The target was a cyanobacterial (Cyanophyceae) ester cyclase.

Target sequence: MSCTENCGIDALRVYHESFFDDFFAAFPDIQIEIVQQVAEGDRVVSYIISHGKHSGSFYGIAPTGRSISTSVIRIDRVQDGKIAEHWSVSDAAGLMQQLQS

Starting antibody Fv, with heavy chain (HC) and light chain (LC) each numbered sequentially: VH: DVQLQESGPSLVKPSQTLSLTCSVTGDPVISRQWSWIRKFPGNRLEYMGYVFVFDYYYYNPSLKSRISITRDTSKNQYYLDLNSVTTEDTATYYCANNNPDYWGQGTLVTVSA VL: DIVLTQSPATLSVTPGNSVSLSCRASQSIDPVLHWYQQKSHESPRLLIKYATELESGIPSRFSGSGSGTDFTLSINSVETEDFGMYFCQQIYARTRTFGGGTKLEIK

A model of the two together, with the target as the first chain:
């Protein structure tokens, strides 16, 4: 999930940093597998599977020690070699099911 | 299996930039968070930071004005640049994944006039 | 920064005896703590992850325990190959830190 609607660069950057701080605190060993990537113009779409271990508190769930795999599709608009805009969809329900099962 | 190998100068003069390369085999450099860790004389270990894809990175606040960690996907390498070094930066430098459970062999860098 | 205090600084032991090494954290770290062995001129070797999980390929004489702020690495029946430095590391915070080390040496 990301902020894509009417966000300025500063608001988008703040949201992005806060969310990933929480995620990396809970899953400090995240690694990714890029399943598929396509590009058109200045946009890159990436289908990613993230792999990690639940090692810190995440949305009220104490660390379980479980290994997780979760899917993310992200769209990045690249300008001057940098990510200028970002949208994503993730399998939040699947992740929460892995943490609670 | 993932293997890491450091390379770079063993001697750097004060005020210069220390630049090291880590060559990664066994995994694409884009697949993991890759870090630098250094060991000072006297056995003190210091985590320096990591680089990842999608403009994600983290630098130890004690180094943030001096450190840069970057990567080159085509060479499957990542790099450490540490600016304005002093003799206090003399250490053995290790590349490692950010877990870490894969470590390079380490390279001693001496900062001396 | 989260400070990890290891004790003792040096531990002399006769092979065959058992030892315990201590690591204390300045705050609770939700057993997100690793133990490493480092012999002279080698890179660190992961022994125990997440306080209690034995890394693949590590002899079962090594074990870890603890949670919160107090952690212990135990070596049952020390062998001559076990002498060297031992470090704990927390990965709970983004700025990861290491303990000052315990040197395990032959008595």
């Amino acid at each position: 999930m990301s902020c894509t609607e009417n966000c300025g660069i500063d608001a988008l950057r703040v949201y992005h940093e806060s969310f990933f701080d929480d995620f990396f605190a809970a899953f400090p060993d995240i690694q990714i597998e890029i399943v598929q990537q396509v590009a058109e113009g200045d946009r890159v779409v990436s289908y990613i599977i993230s792999h990690g271990k639940h090692s810190g508190s995440f949305y009220g769930i104490a660390p379980t020690g479980r290994s997780i795999s979760t899917s993310v599709i992200r769209i990045d608009r690249v300008q001057d070699g940098k990510i200028a805009e970002h949208w994503s969809v993730s399998d939040a329900a699947g992740l929460m099911q892995q943490l609670q099962s | 299996d993932v293997q890491l190998q450091e390379s770079g100068p063993s001697l750097v003069k004060p005020s210069q930039t220390l630049s090291l390369t880590c060559s990664v085999t066994g995994d694409p450099v884009i697949s993991r968070q890759w870090s630098w860790i250094r060991k000072f004389p006297g056995n003190r270990l210091e985590y320096m930071g990591y680089v990842f894809v999608f403009d994600y990175y983290y630098y130890n606040p004690s180094l943030k004005s001096r450190i840069s960690i970057t990567r080159d996907t085509s060479k499957n390498q990542y790099y450490l640049d540490l600016n304005s070094v002093t003799t206090e930066d003399t250490a053995t430098y290790y590349c490692a994944n950010n877990n870490p459970d894969y470590w390079g062999q380490g390279t001693l860098v001496t900062v001396s006039a | 920064d989260i400070v990890l205090t290891q004790s003792p600084a040096t531990l002399s032991v006769t092979p065959g005896n058992s030892v315990s090494l201590s690591c204390r954290a300045s705050q609770s770290i939700d057993p997100v703590l690793h133990w490493y062995q480092q012999k002279s001129h080698e890179s660190p070797r992961l022994l125990i992850k997440y306080a209690t999980e034995l890394e693949s390929g590590i002899p079962s004489r090594f074990s870890g325990s603890g949670s919160g702020t107090d952690f212990t690495l135990s070596i049952n029946s020390v062998e001559t190959e076990d002498f060297g430095m031992y470090f704990c590391q927390q990965i709970y915070a983004r700025t990861r830190t290491f303990g000052g080390g315990t040197k395990l040496e032959i008595k």

All structures and binding outcomes here were computed, and none rests on an experimental measurement.

The first variant carried HC I30L, in CDR-H1, and scored about level with its parent, the starting design. The isoleucine had only grazed target I32 and I34, and the leucine made no stable contact. The pose shifted: HC S31 and R32 lost their hold on target I32 and Q31, while HC Q33 packed against target F24 and P28 and hydrogen-bonded to the backbone of target F27. These gains and losses may have offset each other, and the edit was not kept.

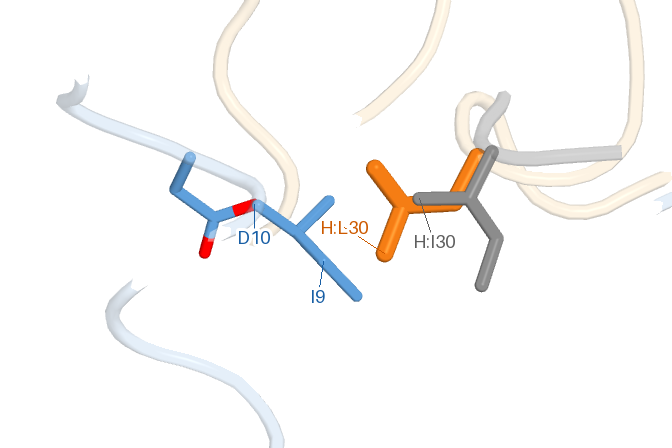
HC I30L with target I9 and D10, the old binder laid onto the new pose (old side chain gray, new side chain orange, target residues blue). The close-ups each come from a single predicted structure, whose polar contacts are dashed; only those that persist from model to model count as bonds in the text.

Combining HC Y56E in CDR-H2 with HC N98T in CDR-H3 left predicted affinity essentially unchanged. The tyrosine had packed against target H16, F20 and F24, on a helical surface, and hydrogen-bonded to target R74. The glutamate retained only the contacts with the two phenylalanines, and the threonine gave up a marginal contact with target P28. The tyrosine's additional interactions thus appeared dispensable, at least in this pairing. Neither edit was retained.

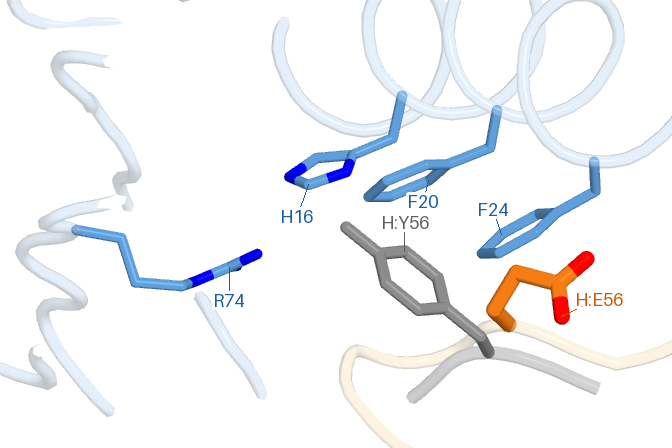
HC Y56E with target H16, F20, F24 and R74.

For HC F52P, in CDR-H2, the predicted effect was strongly negative. The phenylalanine had rested on a hydrophobic patch formed by target F24, I30 and I32, whereas the proline variant could not be placed on the target with confidence. Proline offers far less nonpolar surface and restricts the backbone, so lost packing, a distorted loop or both could have been responsible. The parent was kept.

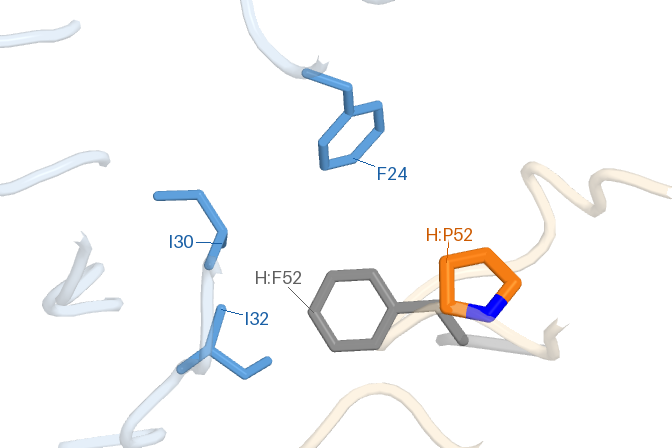
HC F52P with target F24, I30 and I32, the variant laid onto the parent's pose.

HC F54D, in the same loop, scored far below the parent and was discarded. The aromatic ring had packed against I48, R74 and I83 on the target's strands, and with aspartate no reliable binding pose emerged. A short, charged side chain is costly to bury against isoleucines, and the nearby arginine apparently did not compensate for the loss of the ring.

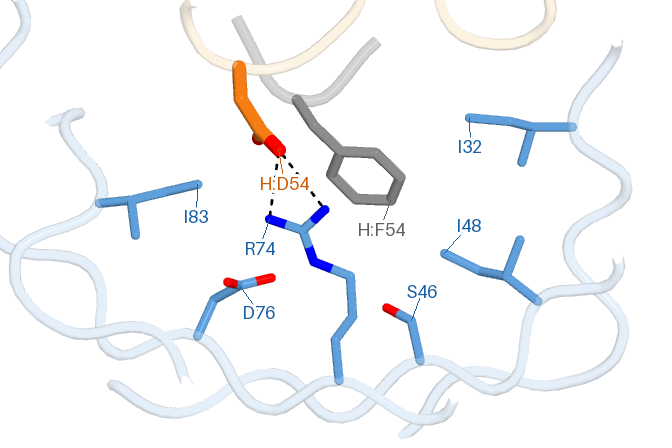
HC F54D with target I32, S46, I48, R74, D76 and I83.

The CDR-L2 edit LC Y50F had a neutral predicted effect. Phenylalanine preserved the tyrosine's packing against target K53 and S55 but, lacking the hydroxyl, lost the hydrogen bond to S55. The bond from HC Q33 to the backbone of target I30 also disappeared. The hydroxyl therefore seemed to contribute little, and the parent remained in place.

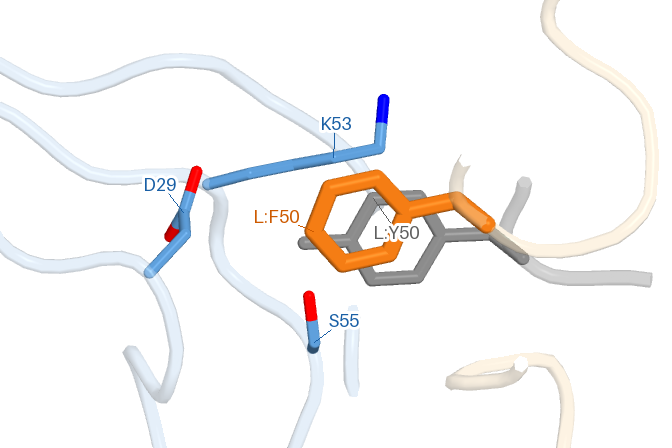
LC Y50F with target D29, K53 and S55.

Predicted affinity was higher with HC Q33P in CDR-H1 and LC V32L in CDR-L1. The glutamine had hydrogen-bonded to the backbone of target I30, and the proline packed against that residue instead. On the light chain, the valine's packing on target S55 gave way to faint leucine contacts with target A25 and S55. Elsewhere, HC F52 gained target F20, HC N99 gained target D29 and LC Y50 gained target P28, while HC F52 and Y56 lost target F24 and LC Y50 lost target K53. A compact nonpolar ring plausibly suited the hydrophobic surface around target I30, although the two edits were not tested separately. This variant became the parent.

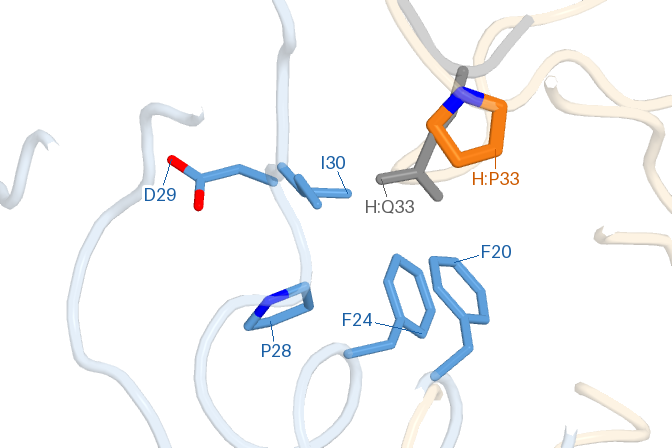
HC Q33P with target F20, F24, P28, D29 and I30.

With HC D55E, in CDR-H2, the design scored about the same as the new parent. Both acidic residues packed against target I83 and hydrogen-bonded to its backbone. The longer glutamate also reached target K82, but the added packing brought no evident benefit, and the edit was not carried forward.

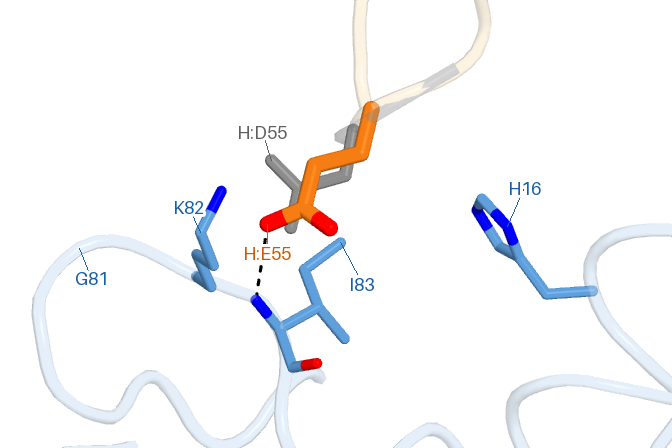
HC D55E with target H16, G81, K82 and I83.

Pairing HC R32Q in CDR-H1 with HC F54E gave a much lower predicted affinity. In the parent, the arginine packed against and hydrogen-bonded to target Q31, and the phenylalanine lay against target S46, I48 and R74. The variant had no dependable pose and was dropped. Its resemblance to HC F54D suggested that an acid in place of the ring was again poorly tolerated, but the share due to HC R32Q could not be determined.

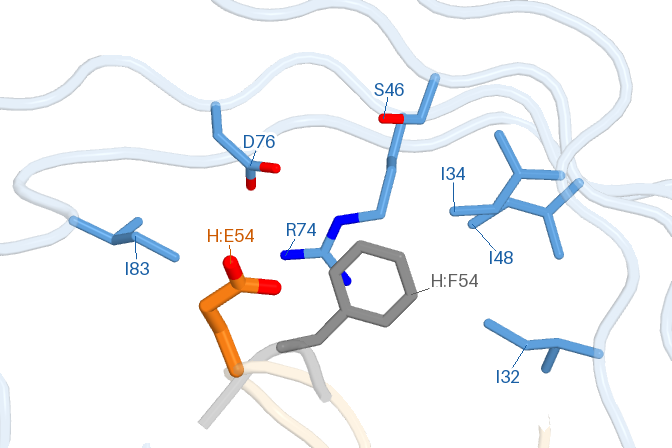
HC F54E with target I32, I34, S46, I48, R74, D76 and I83.

The variant with HC S31N in CDR-H1 and LC L32I scored below the parent. The asparagine preserved the serine's backbone-to-backbone hydrogen bond with target I32, which requires no particular side chain. The isoleucine only brushed target S55 and G56, much as the leucine had brushed target A25 and S55. The clearer losses lay elsewhere, between HC F52 and target F20 and between LC R96 and target F24. Weaker packing on these aromatic residues may explain the decline, though it could not be assigned to either edit. Both were set aside.

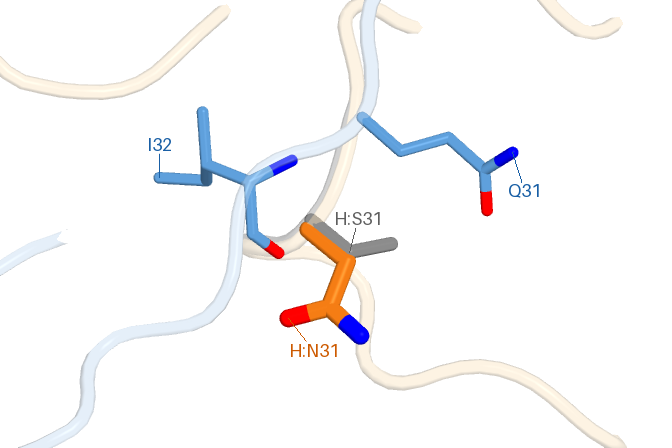
HC S31N with target Q31 and I32.

Two CDR-L3 edits, LC Y92K and LC T95N, together had a positive predicted effect. Neither original residue had made a persistent contact with the target. The asparagine made none either, and the lysine came only fleetingly against target A25. The contacts did not explain the gain. Both edits were carried into the new parent.

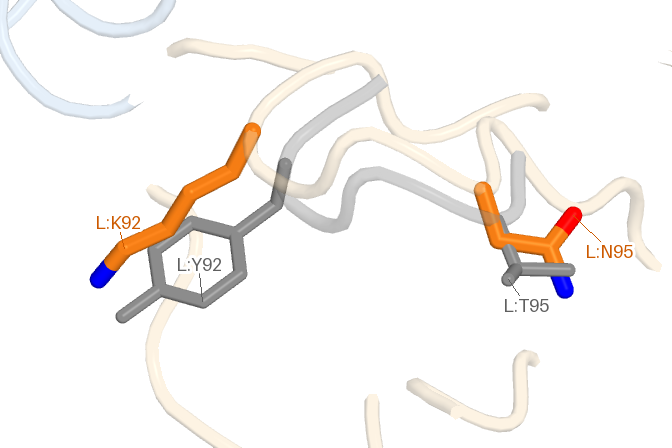
LC Y92K and LC T95N, with no target residue close enough to be drawn.

Introducing HC I30W together with LC L32F lowered predicted affinity. The tryptophan packed against target I32 and I34, which the isoleucine had scarcely reached. The phenylalanine packed against target S55 and G56, as the leucine did in this parent. However, contacts were lost between HC F54 and target S46, HC D55 and target I83, and LC P31 and target P63. One or both bulky rings may have disturbed the fit of neighboring residues, and the pair was not adopted.

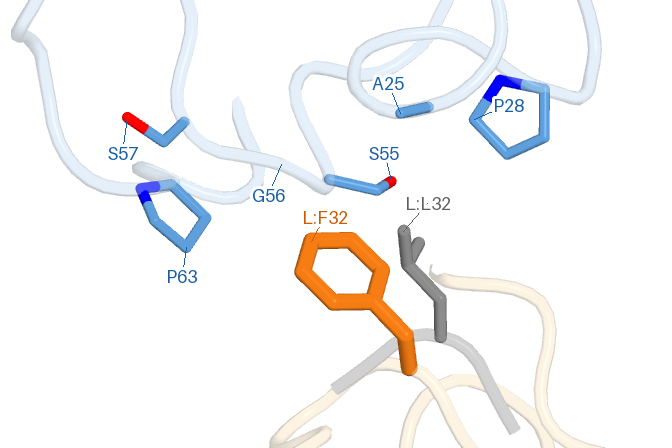
LC L32F with target A25, P28, S55, G56, S57 and P63.

HC F54Q combined with HC Y56L had a large negative predicted effect, and the parent was retained. The glutamine lost the ring's packing against target S46, I48 and R74 and made only a tenuous contact with target I83. The leucine kept the tyrosine's contacts with target H16 and F20 and added F24. HC I30 gained packing on target I34 and HC F52 on target I30, but HC D55 lost its hydrogen bond to the backbone of target I83, and LC P31 lost target P63. Although HC F54Q was not isolated, the result fitted the acidic replacements and suggested that removing the large hydrophobic ring was damaging even without adding a charge.

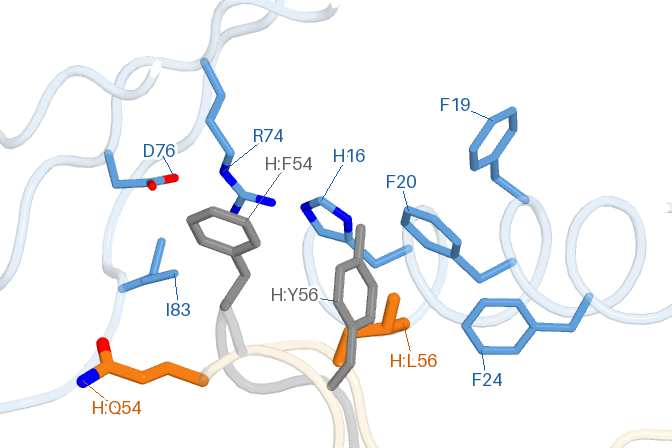
HC F54Q and HC Y56L with target H16, F19, F20, F24, R74, D76 and I83.

LC D30E, in CDR-L1, scored above the parent. The aspartate had no lasting target contact in that design, whereas the glutamate packed against the target loop residue S57 and hydrogen-bonded to both its side chain and its backbone. HC N98 also gained hydrogen bonds to the backbone of target P28 and I30, while LC P31 lost its packing on target P63. Since the charge was unchanged, the extra methylene probably helped by bringing the carboxylate within reach of the loop. The variant became the parent.

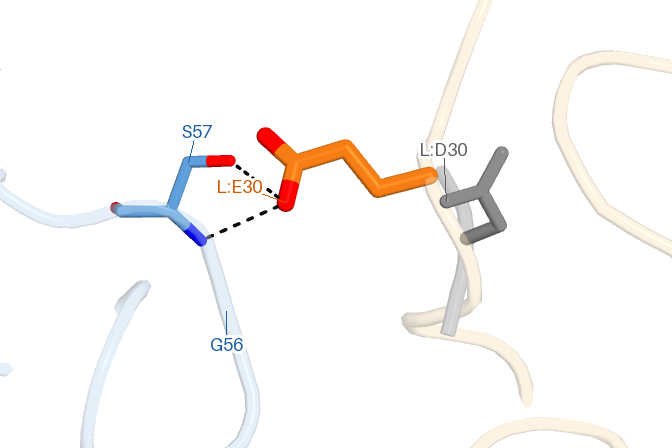
LC D30E with target G56 and S57.

Predicted affinity was far lower with HC S31F and the CDR-H2 edit HC Y50L. The phenylalanine maintained the backbone hydrogen bond with target I32 but added no steady packing. The tyrosine had covered both target F20 and F24, and the leucine reached only F24. HC F52 gained target F24 and I30, and HC Y56 gained target F24. Against this, HC F54 lost target S46, HC N98 lost target F24, and HC Y56 lost its hydrogen bond to target R74. Either reduced aromatic coverage or added bulk in CDR-H1 could have unsettled the interface, and neither edit was kept.

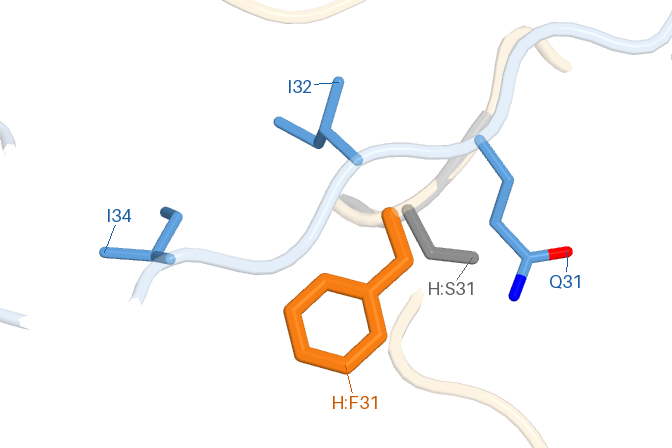
HC S31F with target Q31, I32 and I34.

The CDR-L3 edit LC A93S made no appreciable difference to predicted affinity. Neither alanine nor serine held a contact with the target, consistent with a position where an added hydroxyl had no partner to engage. The parent was left unchanged.

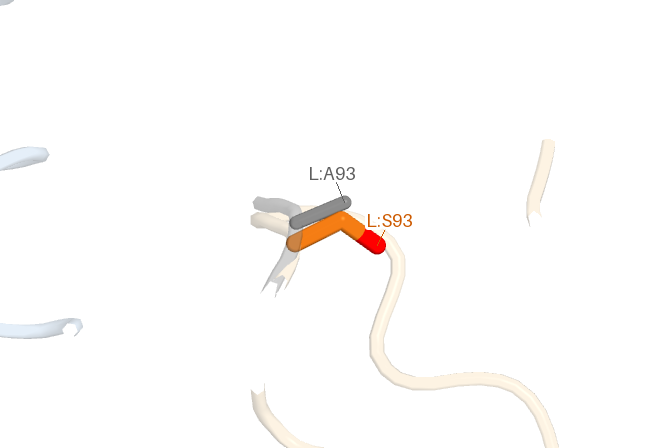
LC A93S, with no target residue close enough to be drawn.

The best design overall carried HC Q33P and LC D30E, V32L, Y92K and T95N. It scored far above the starting design, and its interface was predicted with confidence.

Final sequence: VH: DVQLQESGPSLVKPSQTLSLTCSVTGDPVISRPWSWIRKFPGNRLEYMGYVFVFDYYYYNPSLKSRISITRDTSKNQYYLDLNSVTTEDTATYYCANNNPDYWGQGTLVTVSA VL: DIVLTQSPATLSVTPGNSVSLSCRASQSIEPLLHWYQQKSHESPRLLIKYATELESGIPSRFSGSGSGTDFTLSINSVETEDFGMYFCQQIKARNRTFGGGTKLEIK

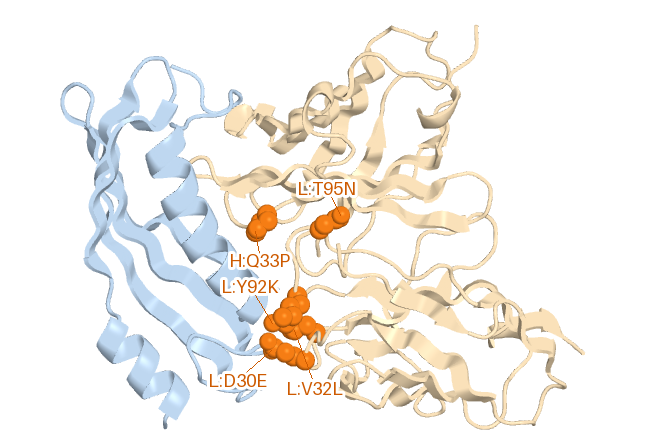
The final complex, with the target in pale blue, the binder in pale orange and the side chains that differ from the start as orange spheres.

Overall, the predictions favored an aromatic CDR-H2 against the target's largely hydrophobic surface, with HC F52 on target F20 and I32 and HC F54 on target S46, I48 and R74. HC Y50 and the compact, nonpolar HC P33 both covered target F20 and F24, although those positions were changed only in paired edits. Around this core, the modelled interface relied on backbone pairing between HC S31 and target I32 and on hydrogen bonds from HC N98 to the backbone of target P28 and I30. Salt bridges joined LC R94 to target E17 and D21 and LC E53 to target K53, but were never tested by editing. At LC position 30, the predictions favored an acidic side chain long enough to reach target S57. HC positions 55 and 56 and the LC Y50 hydroxyl appeared more tolerant of change. The predictions argued most strongly against proline at HC position 52 and acidic or polar replacements for HC F54, and, less certainly, against bulky aromatics at HC positions 30 and 31 or LC position 32.